Substitutions in a nanobody against a Mog1p/PsbP-like protein

The nanobody covers a helix near the C-terminus of its target, a Mog1p/PsbP-like protein from Trichomeriaceae, along with neighboring strands and the target's N-terminal tip. This surface mixes hydrophobic patches with polar and acidic side chains. All structures and binding effects described here are computed, and none has been measured.

Target sequence: MALQFERRNLYGGAITVDFPTDVIDTSGLREVPDHQEVFLRQSTLTSIIFEINQFQTPADVLSNNVEVSDLDGASDNTPSPRIPVADAAAASHHLKDTIPPEDRISDAGIETTAIKLSRASISNFPAYLSTATIIEPEIDRSAKSALPLSWQAQPVQKENETKTQQLLVRLGEYGTDLCVRINIPMKEFSGNQSEAALTELAVADNIMQKIMETLSVEDFSLFAGGE

Starting nanobody: EVQLVESGGGLVQPGGSLRLSCAASGFFNPLGLIAWFRQAPGKEREGVSGIFLLSGATYYADSVKGRFTISSDNAKNTVYLQMNSLRPEDTAVYYCARGEPTEDLTLDLEDFDYWGKGTLVTVSS

Computed backbone of the complex, before any changes:
Amino acid sequence: MALQFERRNLYGGAITVDFPTDVIDTSGLREVPDHQEVFLRQSTLTSIIFEINQFQTPADVLSNNVEVSDLDGASDNTPSPRIPVADAAAASHHLKDTIPPEDRISDAGIETTAIKLSRASISNFPAYLSTATIIEPEIDRSAKSALPLSWQAQPVQKENETKTQQLLVRLGEYGTDLCVRINIPMKEFSGNQSEAALTELAVADNIMQKIMETLSVEDFSLFAGGE
Amino acid sequence: EVQLVESGGGLVQPGGSLRLSCAASGFFNPLGLIAWFRQAPGKEREGVSGIFLLSGATYYADSVKGRFTISSDNAKNTVYLQMNSLRPEDTAVYYCARGEPTEDLTLDLEDFDYWGKGTLVTVSS
């Protein structure tokens, strides 16, 4: 039952991390963009994705239509640790960029918190953890949408949720936003409070903690002026 | 340094409610496991409830399931324990503790590195 971790080389060894052994590596076995490494857990639908993205500048944030509500802590109105607006916007941009147009972010919004990575090669770069719940419409209800409005106003349909965790490392001097995302589809569990669901959420936190402790850049030329 | 400060303890009659708060200060990693433990006079310290801060996963000791609810407000670096339907056997000093995330839903004392000073809860008529 205990997770097993081992050091894994990513991007030809330019990035290393301690990583669960119970995953299927899909990045080297198919036509995947060179900027991604994609893993699937063997026992669940949980995915873990590493992405090398272009650094998002303040101008990029404006052109990408990031909403102010996402930047001002859509999850609450209480004080939080200060995060530069551009960095919060970059985190939101990268997370939203993965969401299909038919899906939405829950009313809790995107929560972003500053963190510090442990390995010396990257510990001095700004880094952030973001969380969100992505809501996927489960069913095309076109036939049901023809129902009287009074009836439709009452039903609360079960919607598929995916819990998403995102690590962002701002490698600005290398023009790069390094992202790690864990996606936990909840539909495979009998309820969000089932023991299996809660265990998978705990597993995801454990994996992200290990990533934060061990993620290291071994060769910064990985980011040198990509084509 | 991480510091954990509990508040909200006090005297309450059986069947009453209290809300405990655990405020974290200093360098606080938002990815962690926060738990409440309690120690009644002459007893060993025992786990009550825990929450994984990033994912929000929670768990409860059987003795408190359905009566206690743990929650977090990560923007305030604060974890709450809502205690309802209190019983005399809930009388104890309640401690907030922080440790690293684990892969299971257990509360073992040795997994927690930081501890608050505790807050006293007394349930008596």

Residues are numbered sequentially along each chain, without an antibody numbering scheme. The binder's CDR1 reaches the strands and the far end of the helix, CDR2 lies across the helix and strands, and CDR3 touches both the helix and the N-terminus. Each variant is built on and compared with the reference, the best design so far, which at first is the starting nanobody.

1. Incorporating L54N/S55R/L105A is predicted to reduce affinity sharply. In the reference, CDR2 Leu54 rests on the target's Leu129, Thr131 and Gln165, while Ser55 hydrogen-bonds to the target's Asp205 and Leu201 backbone. CDR3 Leu105 lies against the target's Leu198 and Thr199. The variant has no reliable pose, so its contacts are unknown. Losing two greasy side chains and crowding the serine's site could each contribute.

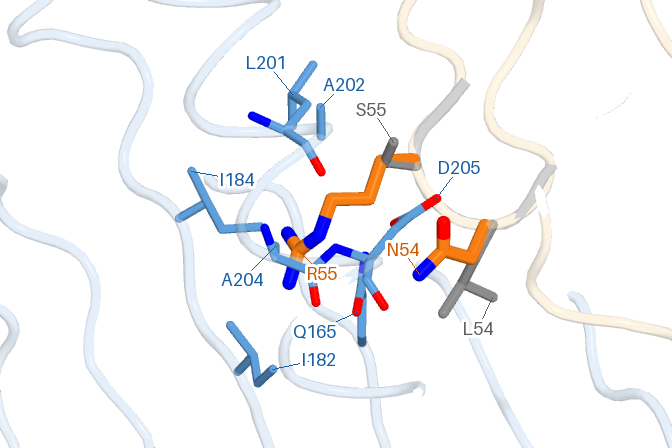
S55R and L54N, laid onto the reference pose near target Gln165, Leu201 and Asp205, with old side chains in gray, new ones in orange and target residues in blue. Only one of the repeated predictions is pictured each time, with dashes for its possible hydrogen bonds; a bond that most other predictions lack is treated as absent in the text.

2. The modelled grip of the L31I/L54E/S55G variant loosens greatly, and it cannot be placed with confidence. The original CDR1 Leu31 nestles against the target's Asp205, Met208, Gln209 and Met212, where isoleucine's branching may fit differently. In CDR2, Glu54 would bring negative charge near the target's Asp205, and Gly55 lacks a hydrogen-bonding hydroxyl. These effects cannot be separated.

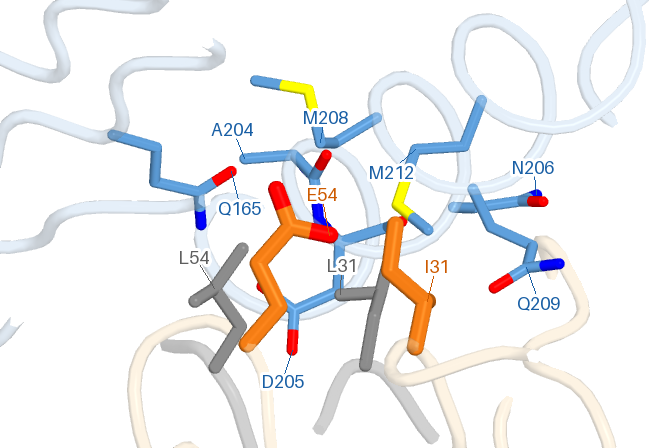
L31I and L54E, laid onto the reference pose beside target Gln165, Asp205, Met208 and Met212.

3. Introducing L54F into CDR2 leaves predicted affinity about unchanged. Phenylalanine keeps the leucine's contacts with the target's Leu129, Thr131 and Gln165 and adds Ser130, but the backbone hydrogen bond to the target's Asp205 disappears. This patch seems to accommodate a larger hydrophobic group without rewarding it. The reference keeps Leu54.

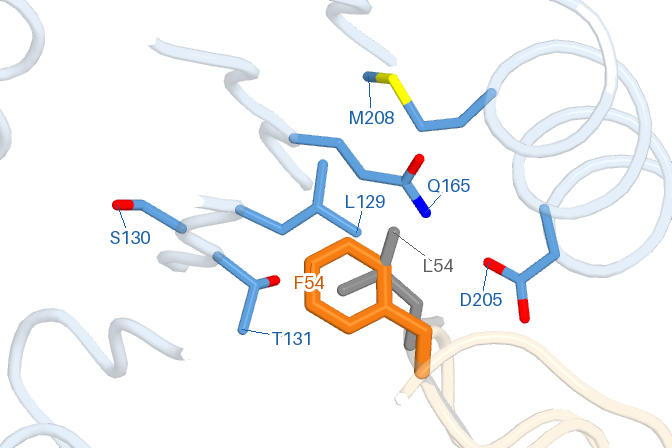
L54F with target Leu129, Ser130, Thr131, Gln165 and Asp205.

4. In the P30T/P101H/E103W variant, computed recognition of the target is far poorer than in the reference. CDR1 Pro30 originally touches the target's Thr113 and Ile115, and CDR3 Pro101 sits on its Asp205, Asn206 and Gln209. Binder Glu103 meets the target's Ala2 and Leu3 and hydrogen-bonds to Asn206. No dependable pose emerges, perhaps because removing two prolines relaxes the loops or because the new rings are too bulky.

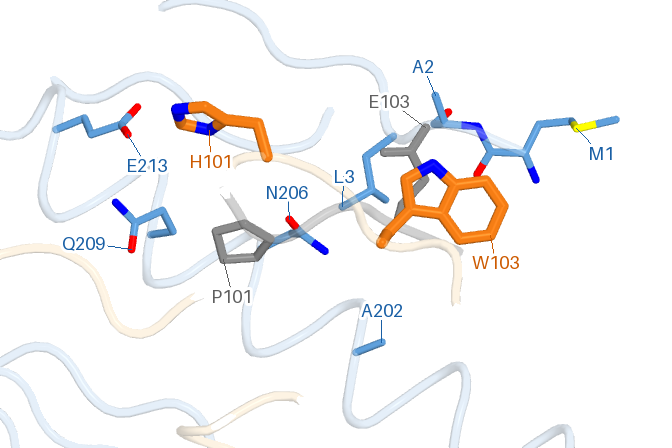
E103W and P101H near target Ala2, Leu3, Asn206 and Gln209.

5. Judged against the reference, the P30T/L53Y/L105P variant's predicted hold is much looser. Binder Thr30 leaves the target's Thr113 and Ile115 to hydrogen-bond with Gln209 and touch Met212, while neighboring binder Leu31 loses the target's Asp205, Met208 and Gln209. CDR2 Tyr53, like the leucine before it, only grazes the target's Asp205, and CDR3 Pro105 makes no lasting contact. The new hydrogen bond apparently cannot repay the packing lost in CDR1 and CDR3.

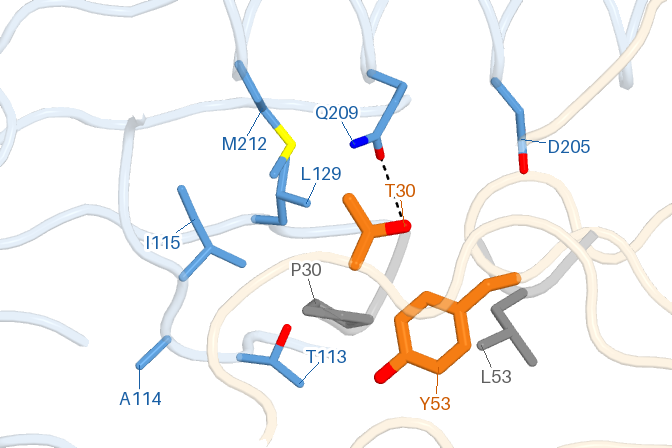
P30T and L53Y with target Thr113, Ile115, Asp205, Gln209 and Met212.

6. Incorporating A57S is expected to boost affinity greatly. CDR2 Ala57 lies against the target's Leu198 and Leu201. Serine preserves both contacts and adds a hydrogen bond to the Leu198 backbone, probably because its hydroxyl reaches a polar partner with little added bulk. Elsewhere, the backbone of binder Pro101 gains a hydrogen bond to the target's Asn206. This variant becomes the reference.

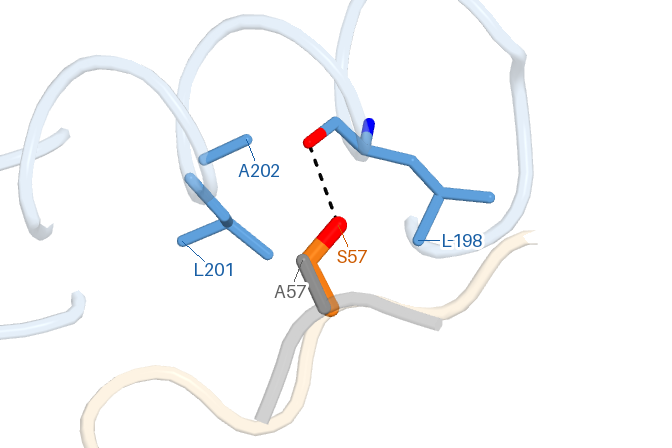
A57S beside target Leu198, Leu201 and Ala202.

7. The predicted grip of the F52Y/E103S/D104E variant tightens. CDR2 Tyr52 covers the target's Ala202 and Asp205, as phenylalanine does. CDR3 Ser103 keeps the hydrogen bond that Glu103 makes to the target's Leu3 backbone in the current reference, and trades contact with Ala2 for Asn206. Whereas binder Asp104 merely brushes the target's Ala202, the longer Glu104 touches Met1 and Ala2 and hydrogen-bonds to their backbones. Better engagement of the N-terminus is a plausible cause, though no substitution is isolated. All three join A57S in the new reference.

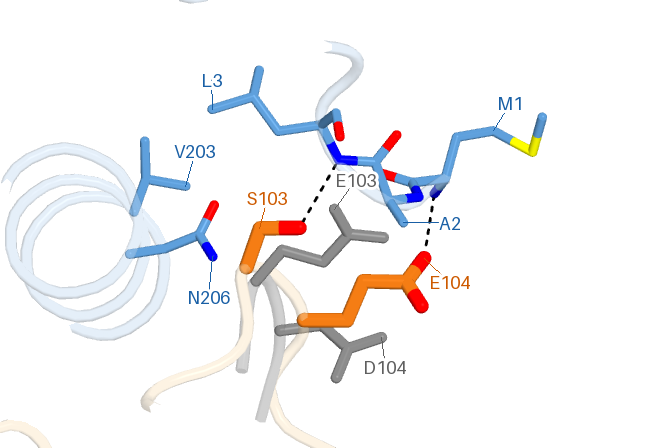
E103S and D104E with target Met1, Ala2, Leu3 and Asn206.

8. Introducing T58L/P101N/S103N greatly decreases computed affinity. CDR2 position 58 stays at the fringe of the target's Gln193 and Leu198. In CDR3, Asn101 gives up the proline's packing on the helix and its backbone hydrogen bond to the target's Asn206, while Asn103 loses the target's Leu3 and only skims Asn206. Binder Pro30, Glu100 and Glu104 also shed contacts, suggesting that CDR3 lifts away and unsettles the wider interface.

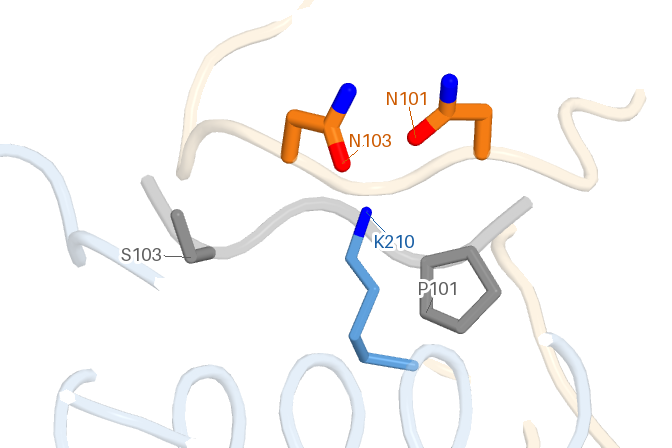
S103N and P101N near target Lys210, with the reference binder laid onto the variant's pose.

9. In the Y52I variant, predicted recognition is far poorer than in the reference, and no trustworthy pose is found. Both phenylalanine and tyrosine at this CDR2 position lie against the target's Ala202 and Asp205. Isoleucine is hydrophobic too, but shorter and branched close to the backbone, so the site probably calls for a flat aromatic ring.

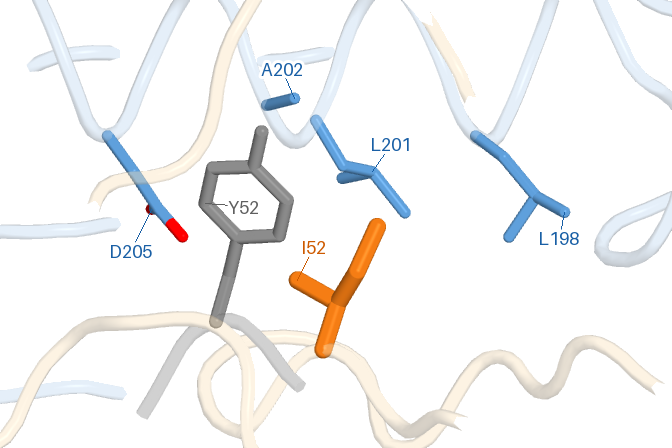
Y52I near target Leu198, Leu201, Ala202 and Asp205.

10. Judged against the reference, the L31P variant's modelled hold is neither firmer nor looser. In CDR1, proline retains the leucine's contacts with the target's Leu129, Met208, Gln209 and Met212, but not Asp205. Binder Pro30 loses the target's Ile115 and Leu129, while binder Leu54 gains Met208. Either nonpolar side chain seems able to cover this methionine-rich patch. Leu31 stays.

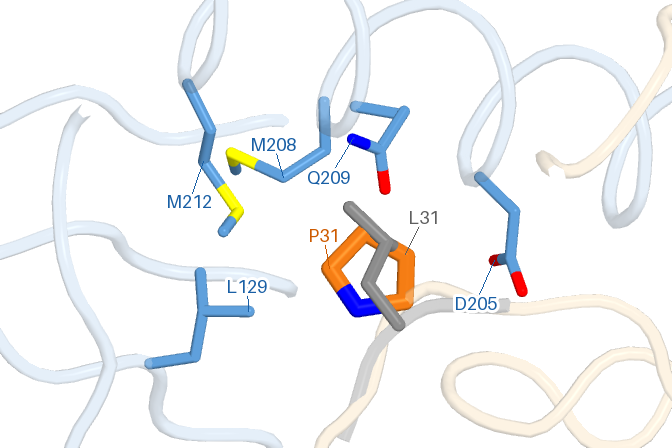
L31P with target Leu129, Asp205, Met208, Gln209 and Met212.

11. Incorporating S55M/S103I/L105W is predicted to reduce affinity steeply. CDR2 Met55 extends to the target's Thr131 and Gln165, but of the serine's hydrogen bonds it keeps only the backbone one to Asp205. CDR3 Ile103 adds contact with the target's Ala2 and Val203 while losing the hydrogen bond to Leu3. Binder Trp105 abandons the target's Leu198 and Thr199, and binder Glu104 loses its hydrogen bonds to the N-terminus. The added hydrophobic contact seems a poor exchange for these losses.

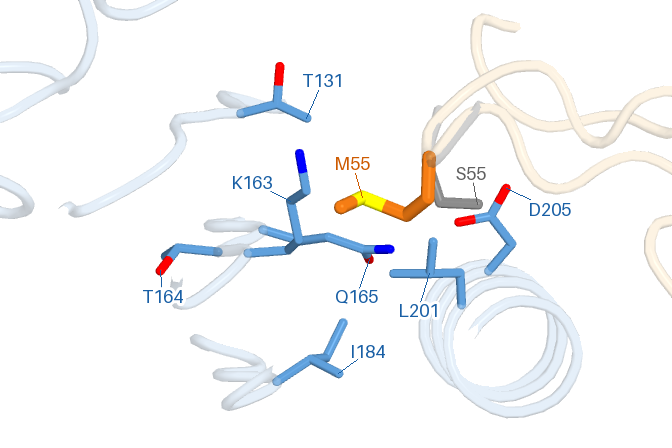
S55M among target Thr131, Gln165, Leu201 and Asp205.

12. The computed grip of the P30M/L53F/L105I variant loosens markedly, leaving no credible pose. Methionine removes the rigid CDR1 proline that touches the target's Thr113, Ile115 and Leu129. Phenylalanine enlarges a peripheral CDR2 residue, and isoleucine reshapes the CDR3 side chain on the target's Leu198 and Thr199. All remain nonpolar, which points to shape or loop conformation, but the contacts do not reveal which substitution matters.

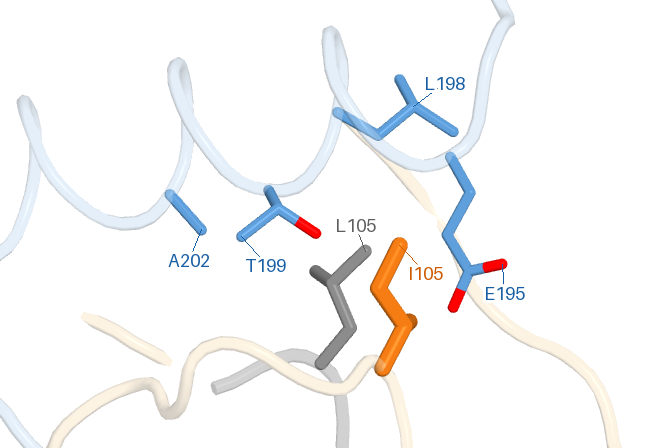
L105I near target Glu195, Leu198, Thr199 and Ala202.

13. Introducing P30S/S57R/S103E strongly decreases predicted affinity, and the binder's placement becomes uncertain. Besides losing Pro30 from CDR1, the variant puts a long arginine where CDR2 Ser57 fits against the target's Leu198, Leu201 and Ala202. Glutamate at CDR3 position 103 is compatible with the earlier references, so the other two substitutions are likelier causes, although it now has a different neighbor in Glu104.

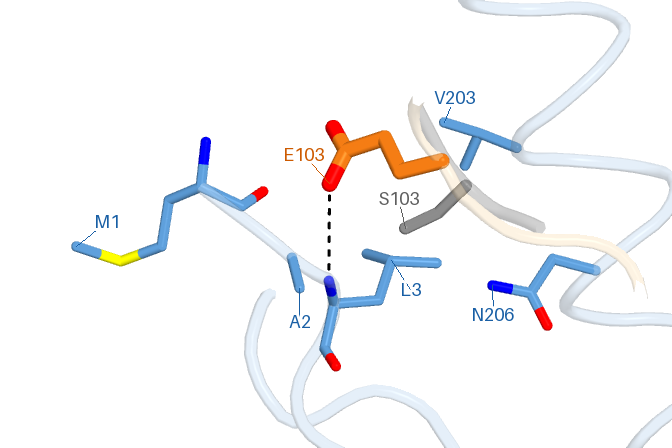
S103E near target Met1, Ala2, Leu3 and Asn206.

14. In the S55R variant, modelled recognition is far poorer than in the reference, with no convincing pose. Arginine might seem a natural partner for the target's Asp205, but CDR2 Ser55 already hydrogen-bonds to that residue and to the Leu201 backbone at close range. A long side chain probably cannot reproduce this geometry. This substitution could by itself account for the result of variant 1.

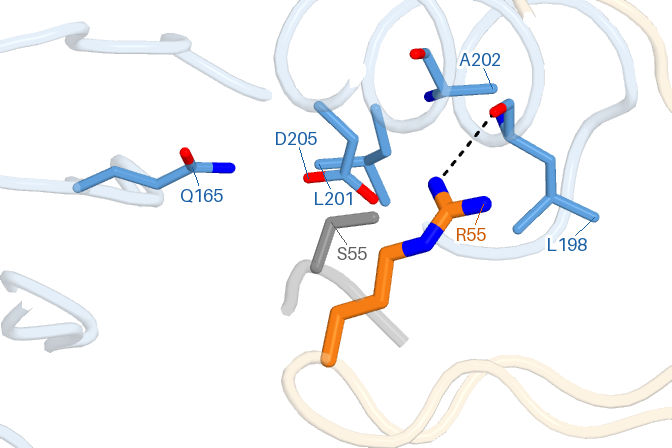
S55R near target Gln165, Leu201, Ala202 and Asp205.

The best design overall is variant 7, carrying F52Y/A57S/E103S/D104E. Its interface is confidently modelled, and it is predicted to bind far better than the starting nanobody.

Final nanobody: EVQLVESGGGLVQPGGSLRLSCAASGFFNPLGLIAWFRQAPGKEREGVSGIYLLSGSTYYADSVKGRFTISSDNAKNTVYLQMNSLRPEDTAVYYCARGEPTSELTLDLEDFDYWGKGTLVTVSS

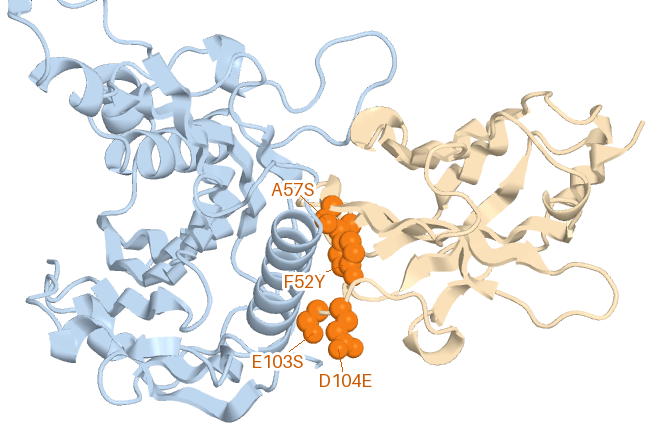
The final complex, with the target in pale blue, the binder in pale orange and the side chains that differ from the start as orange spheres.

For this target, the predictions favor a close fit along the helix from Leu198 to Met212, with Asp205 at its center. In the binder's CDR2, they favor an aromatic ring at 52, leucine or phenylalanine at 54, and small hydrogen-bonding serines at 55 and 57. In CDR1, leucine or proline at 31 covers the target's methionines. In CDR3, Ser103 and Glu104 engage the target's N-terminal backbone, though their benefit is seen only together with Tyr52.

Binder Pro30, Pro101 and Leu105 are best retained, with the caveat that each is replaced only alongside other substitutions. The predictions argue most directly against isoleucine at 52 and arginine at 55, and more tentatively against trading short hydrogen-bonding side chains for bulky ones.